Mutating a helical minibinder against a Rhizophagus ricin B lectin domain-containing protein

The starting design was a 73-residue minibinder whose two helices lay against a ricin B lectin domain-containing protein from Rhizophagus. All structures and binding outcomes described here were computed, and none was measured.

Target sequence: MKFNTLLLLLTTLTAVALSQRLGQTIIHLLDQDLYWGLNDTDVVLYPGGVRPAIWTRIPFHDGTSINIDGKSVQYNGDSKPLTIEEPNGSLAQRWIFEDGPEGSFLICSREDINECATAFEEPSGWPKWAVKAENRTYSHLQLWKMYGIPL

Starting binder sequence: SIEEELERIFREYMAALKEFEEALSMVDYLNREAPENGKTGLDLEIYQYAMKAISLFQKMRELEKQYQALAAQ

Backbone model:
């Protein structure tokens, strides 16, 4: 076995372990085949079969940001859609992932910890589903699964 | 030669690894220094170093694939 081949293998294993501190993920409802995506700046849900958006989670000292296209998911108040905005360091762009059943999570705003990402079915249009902040209820519409994307 | 190309790929991999480790160290350092609200300059830097680390890791994985493919000849 060549020395460089062994070193490359060992350093790759170390780098994989270190890379787990940064998360690239697909986010979907626990009980439905609906995935986080974008419509312009609005966070929305698309059904399976549409290529899912890949989100980057970045840990900060005061919570986790959820990012795509150089922008961060923002809490905009109760019953308001989540949007992607320029990074601004505010608690509105920081999220807490609370453990739920079956390996799911509530995704709640650091700005108002009782407000969590919640699926809403729109009466008409495409995409049919929005993601809005609502008070914590533990409903099926607030329980998310994350599917890690290997780097 | 194949051996020269393998060494070049290995050197590029090790350089990318060093930059990757440095970028992660900067994320850790800046998170220790940014406990105050409203420090958007540090938050933007943390974001940039995190994205740099992701890019460098992807480069390392591509170089690893190239190395293994060439070494298997």
């Amino acid at each position: 076995m060549k020395f460089n081949t062994l070193l490359l293998l060992l350093t790759t294993l170390t780098a994989v372990a270190l890379s787990q501190r940064l998360g690239q993920t697909i986010i979907h409802l626990l009980d439905q085949d609906l995935y986080w995506g974008l419509n312009d700046t609005d966070v929305v849900l698309y059904p399976g079969g549409v290529r899912p958006a890949i989100w980057t989670r970045i840990p900060f000292h005061d919570g986790t940001s959820i990012n795509i296209d150089g922008k961060s998911v923002q809490y905009n108040g109760d019953s308001k859609p989540l949007t992607i905005e320029e990074p601004n360091g505010s608690l509105a762009q920081r999220w807490i992932f609370e453990d739920g059943p079956e390996g799911s999570f509530l995704i709640c705003s650091r700005e108002d910890i009782n407000e969590c990402a919640t699926a809403f079915e729109e009466p008409s249009g495409w995409p049919k589903w929005a993601v809005k902040a609502e008070n914590r209820t533990y409903s099926h519409l607030q329980l998310w699964k994350m599917y890690g994307i290997p780097l | 030669s194949i051996e020269e190309e393998l060494e070049r790929i290995f050197r590029e991999y090790m350089a990318a690894l060093k930059e990757f480790e440095e970028a992660l160290s900067m994320v850790d350092y800046l998170n220790r220094e940014a406990p105050e609200n409203g420090k958007t300059g540090l938050d933007l830097e943390i974001y940039q170093y995190a994205m740099k680390a992701i890019s460098l890791f992807q480069k390392m994985r591509e170089l690893e694939k190239q190395y293994q493919a060439l070494a298997a000849q």

Binder residues F10, Y13, L17, F20 and L24 in helix 1, together with I54 and F57 in helix 2, lined the target's largely hydrophobic N-terminal helix. Nearer the binder's turn, I46, Y47 and A50 rested on a target strand bearing I58 and F60. Salt bridges joined binder D28 to target R21 and binder D43 to target R94. Each binder mutation was compared with the working design, meaning the best sequence up to that point.

The first variant, T40Q, altered a loop residue that grazed target N88. Carrying T40Q, the binder was predicted to attach about as firmly as before, and the mutation was not kept. Glutamine also only grazed N88, so its extra reach apparently added little.

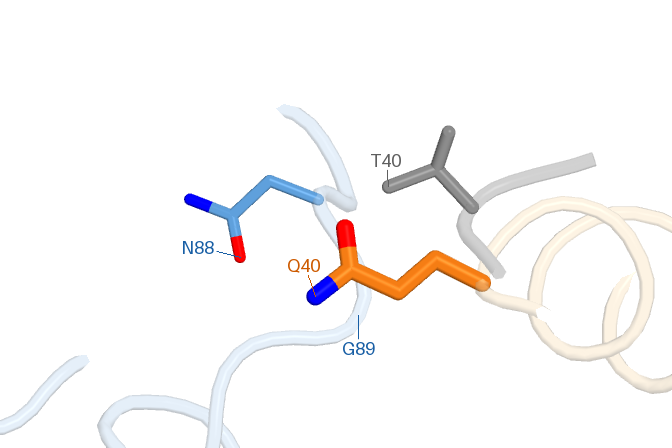
T40Q near target N88 and G89, with the old side chain in gray, the new one in orange and target residues in blue. In every panel, a dashed line is a polar contact in that particular model; a bond that most other predictions lack is treated as absent in the text.

M60W replaced a helix 2 methionine in light contact with target A15. The predicted binding call was a loss, and methionine stayed. The variant could not be placed reliably on the target, so crowding by the bulky indole ring was only a possible explanation.

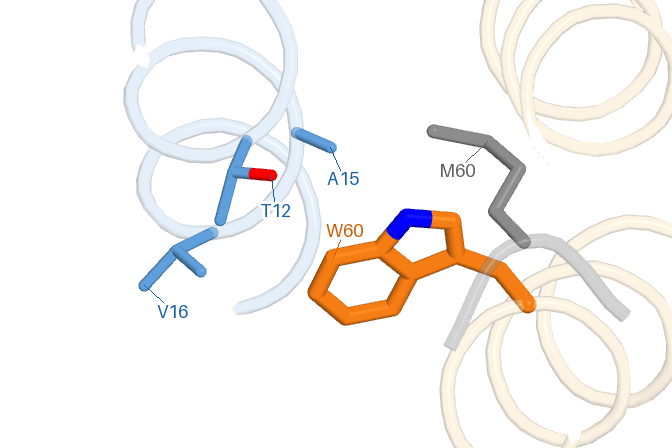
M60W with target T12, A15 and V16.

N37E changed a helix 1 residue that had no consistent contact with the target. Modelled in the complex, the variant seemed no different as a binder and was set aside. Glutamate likewise found no lasting partner.

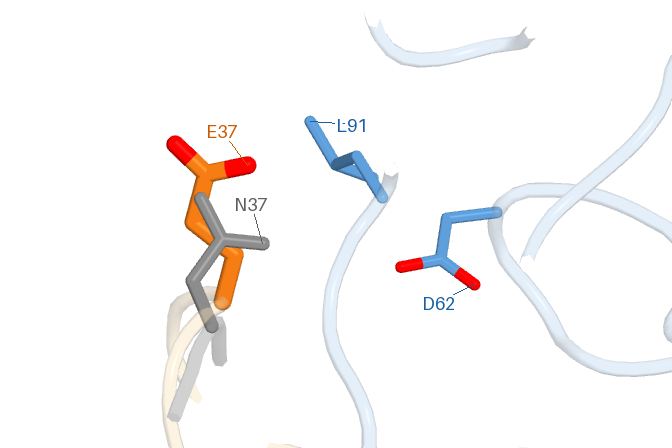
N37E with target D62 and L91.

F10Y added a hydroxyl to a helix 1 ring that lay against target N4 and L7. Computationally, this variant bound comparably to the working design, which stood. Tyrosine kept both contacts and added target L8, while binder Y13 lost its hydrogen bond to target T11, perhaps an even trade.

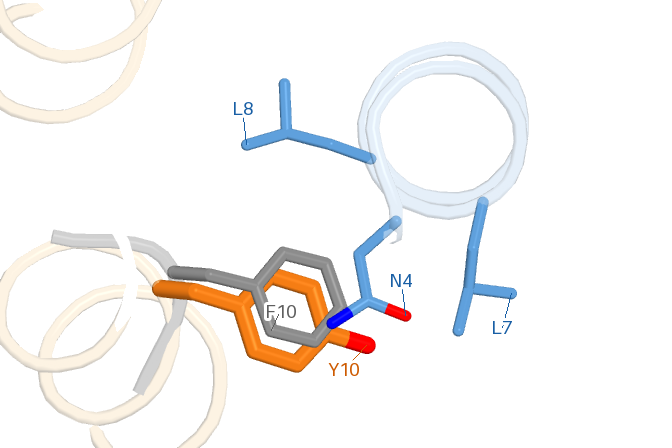
F10Y with target N4, L7 and L8.

Q68Y, late in helix 2, replaced a glutamine that skimmed target T5 and L8. The binder was expected to hold about as firmly with it as without, and glutamine remained. The ring settled on L8 and binder M14 met target T11. These gains may have been offset, as binder E64 left L8 and binder Y13 lost its hydrogen bond to T11.

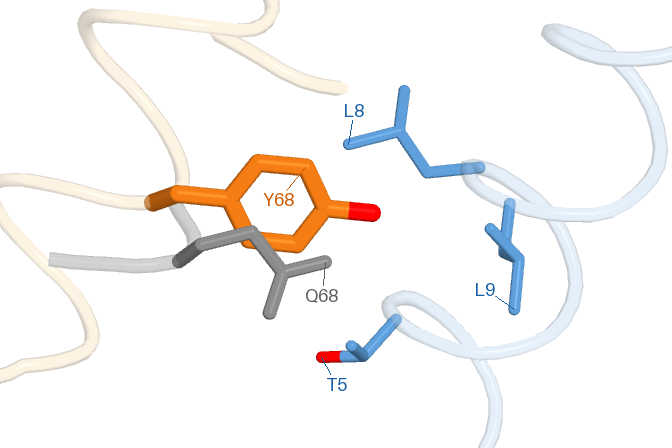
Q68Y with target T5, L8 and L9.

E7Q removed a charge from helix 1, where glutamate just reached target N4. The computed call was no change, and the mutation was dropped. Glutamine formed a hydrogen bond to N4, but such a bond may earn little when it replaces bonds to water.

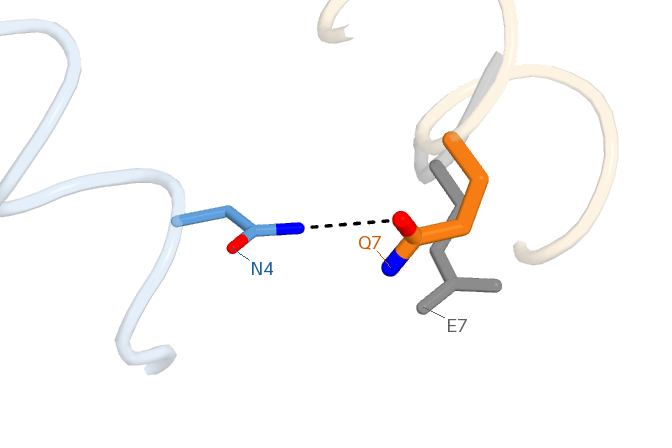
E7Q with target N4.

D43T replaced the helix 2 aspartate that paired with target R94 and touched target F60 and G89. The modelled variant appeared to bind much as before and was not adopted. Threonine kept both packing contacts and hydrogen-bonded to R94, although binder R61 lost its bond to the backbone of target L151. A neutral polar group could apparently stand in for the charge.

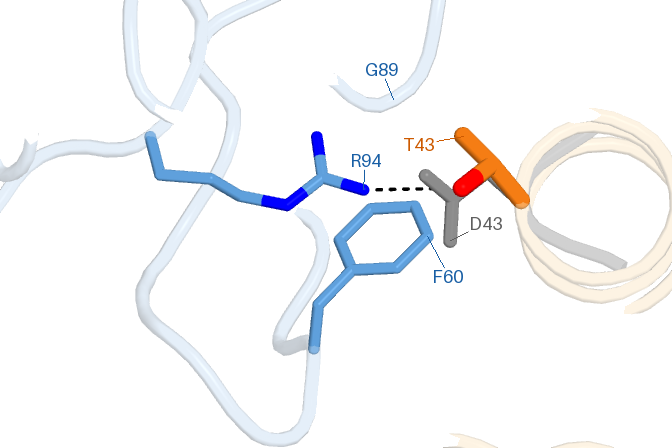
D43T with target F60, G89 and R94.

F57L exchanged a helix 2 ring that contacted target A15, V16, S19 and L151. Computed binding was comparable to that of the working design, so phenylalanine stayed. Leucine held all of these partners except S19, amid gains and losses elsewhere, which suggested that a sizeable aliphatic group could serve in this pose.

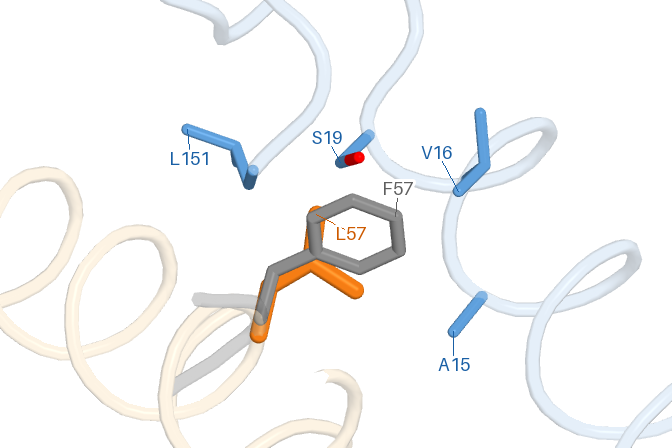
F57L with target A15, V16, S19 and L151.

A34S modified a helix 1 alanine resting on target H61. With serine, the binder was predicted to attach with similar firmness, and alanine was retained. The H61 contact persisted, and the backbone of binder P35 gained a hydrogen bond to that histidine, possibly balanced by binder D43 parting from target G89.

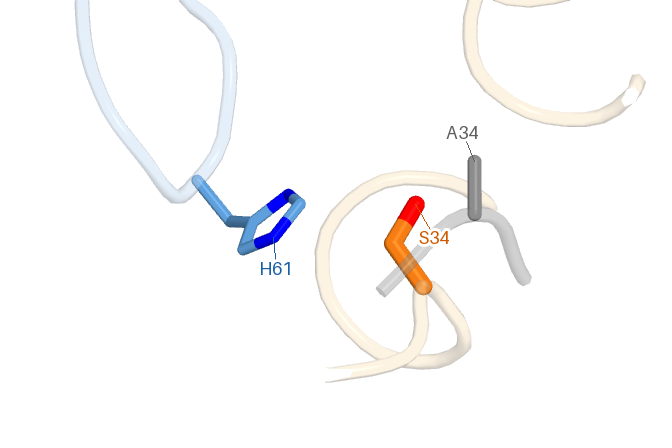
A34S with target H61.

E64I put a hydrophobic residue in helix 2, where glutamate lay against target L8 and T12. The predicted call was no change, leaving the starting sequence as the working design. Isoleucine touched only T12, while binder R61 gained packing against target L151, so contact seemed to have been redistributed rather than increased.

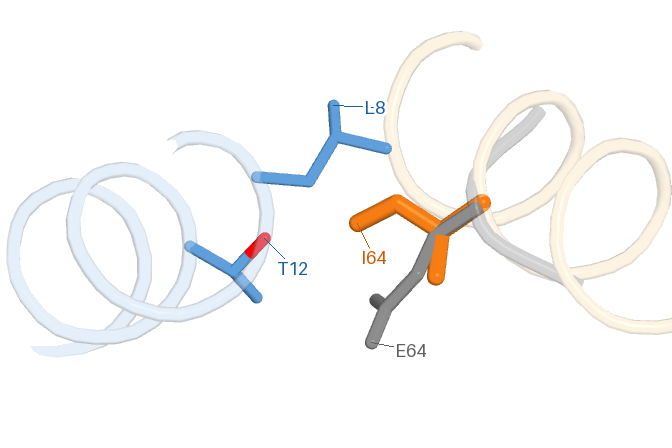
E64I with target L8 and T12.

P35R replaced a proline near the end of helix 1 that brushed target H61. Modelled in the complex, the variant seemed a stronger binder, and it became the working design. Arginine also only brushed H61, so the contacts did not explain the gain. Proline lacks the backbone NH used in helical hydrogen bonds, and its removal may have eased the local geometry.

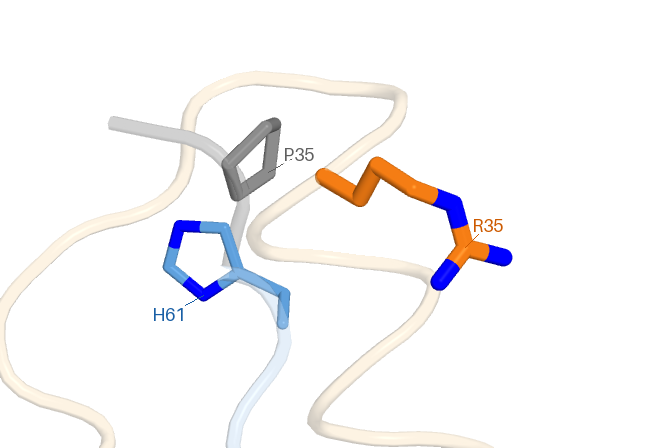
P35R with target H61.

Y13F removed the hydroxyl from a helix 1 tyrosine that leaned on target L8 and hydrogen-bonded to target T11 and T12, including the T12 backbone. Computationally, this variant bound far more favorably than the working design, and Y13F was carried forward with P35R.

The binder changed position, bringing its F13 against target L7 and L10. Binder F10 left target N4 and gained target F3, binder L17 moved from target T11 to L10, and binder F20 gained target T14. Without a hydroxyl to satisfy, helix 1 was probably free to settle on a more hydrophobic face of the target helix.

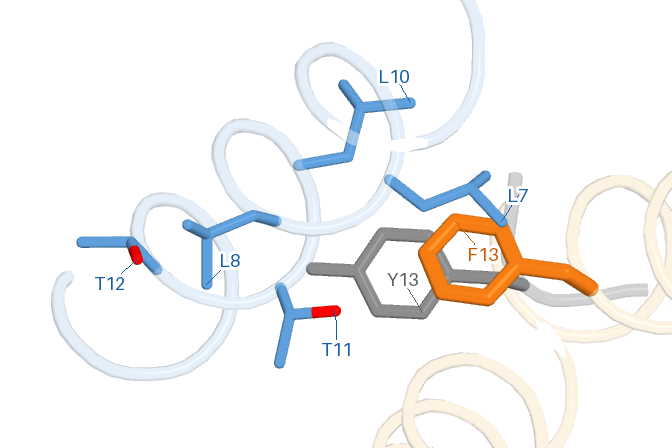
Y13F with target L7, L8, L10, T11 and T12.

M51Q introduced an amide in helix 2, where methionine made slight contact with target T56. The binder carrying it was predicted to attach less firmly, and the mutation was rejected. Glutamine only skimmed target I58 and N67, and a polar group may have suited the surface around I58 less well than methionine did.

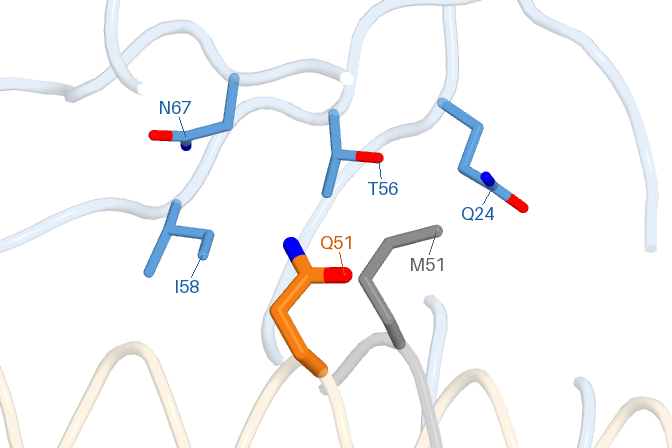
M51Q with target Q24, T56, I58 and N67.

I54L moved the branch point of a helix 2 side chain that touched target L18, L22 and Q24. The computed call was a large gain, and I54L joined P35R and Y13F in the working design.

Leucine itself contacted only L18. Elsewhere, binder V27, Y47 and A50 gained packing against target R21, P87 and I58, respectively, while binder Y47 and F57 lost packing against target G70 and T11. The benefit plausibly came from better seating of the neighboring residues, helped by leucine's greater preference for helices.

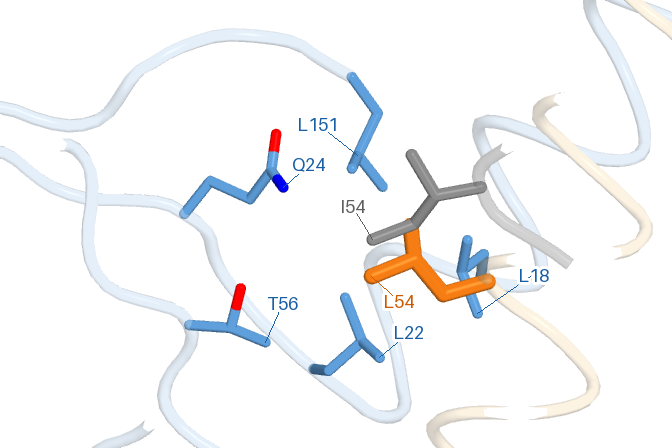
I54L with target L18, L22, Q24, T56 and L151.

F57T put a small polar residue in place of the ring that now lay among target T14, A15, L18 and L151. The modelled variant seemed a far weaker binder and was discarded. Threonine held no stable contact, and the binder moved. Its F10, F13 and L17 came away from target F3, L7 and L10, although new contacts formed around target L22 and F60. Since leucine had been tolerated in the earlier pose, the likely requirement was nonpolar bulk rather than a ring as such.

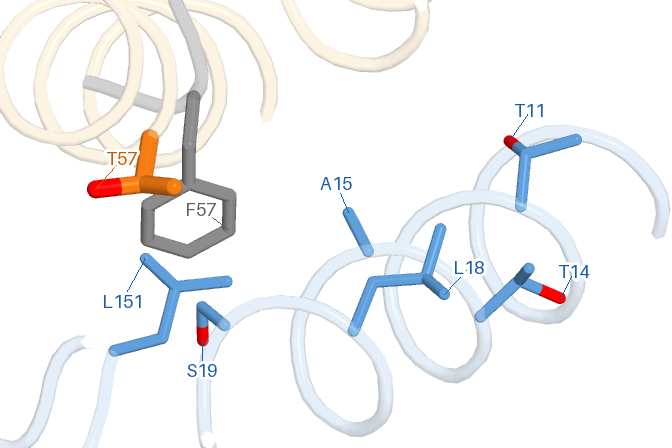
F57T with target T11, T14, A15, L18, S19 and L151.

L24F enlarged a helix 1 residue that sat against target A17 and R21. Computed binding was much less favorable than for the working design, so leucine stayed. The ring reached target L18, R21 and L22, and binder N31 engaged target P59 through H61. However, binder V27 lost R21, and binder L44 and Y47 lost target P87. The larger side chain may have disturbed the seating that came with I54L.

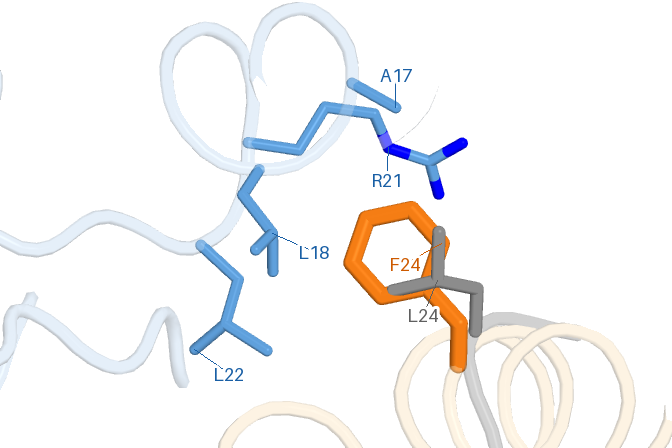
L24F with target A17, L18, R21 and L22.

F57Y added a hydroxyl to the binder ring contacting target T14, A15, L18 and L151. Carrying F57Y, the binder was expected to attach about equally firmly, and the working design was left unchanged. Tyrosine preserved these contacts and added a hydrogen bond to the L151 backbone, again suggesting that packing mattered most here.

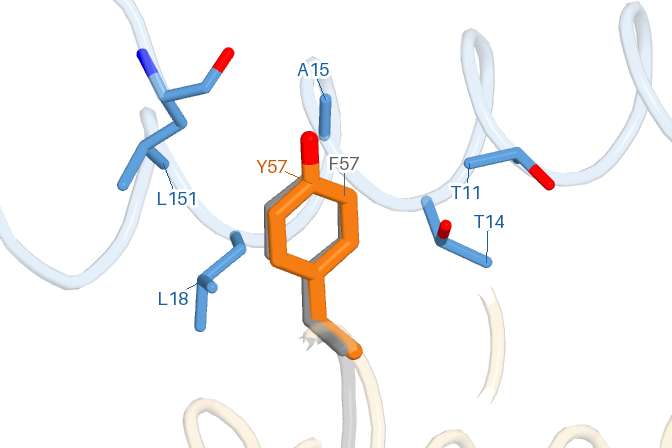
F57Y with target T11, T14, A15, L18 and L151.

The best design overall was Y13F/P35R/I54L. It was predicted to bind far better than the starting design, and its interface was modelled with confidence.

Final binder sequence: SIEEELERIFREFMAALKEFEEALSMVDYLNREARENGKTGLDLEIYQYAMKALSLFQKMRELEKQYQALAAQ

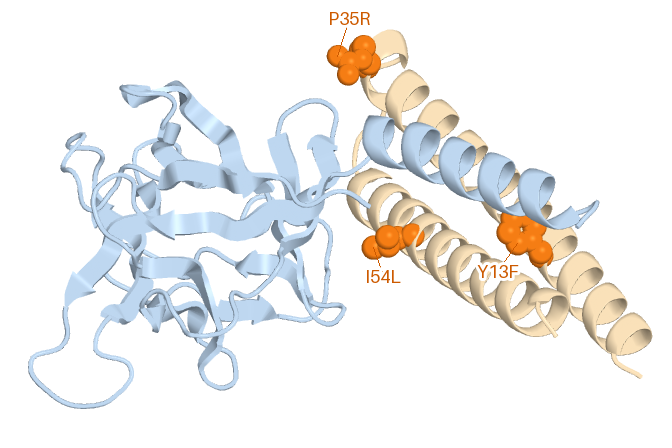
The final complex, with the target in pale blue, the binder in pale orange and the Y13F/P35R/I54L side chains as orange spheres.

Taken together, the predictions favored a hydrophobic binder surface along the target's N-terminal helix, built from F10, F13, L17, F20, L24, L54 and F57. They preferred phenylalanine to tyrosine at position 13, leucine to isoleucine at 54, and a large, mostly nonpolar side chain at 57. A second patch set binder L44, I46, Y47, A50 and M51 against target I58, F60 and P87, and arginine was preferred to proline at position 35, beside target H61. Binder D28 and D43 paired with target R21 and R94, although threonine was tolerated at 43.

The changes to avoid, by these predictions, were added aromatic bulk at binder positions 24 and 60, a small polar residue at 57, and glutamine at 51. Extra hydrogen bonds brought no clear computed benefit, and the target appeared above all to favor nonpolar side chains of closely matched size and shape.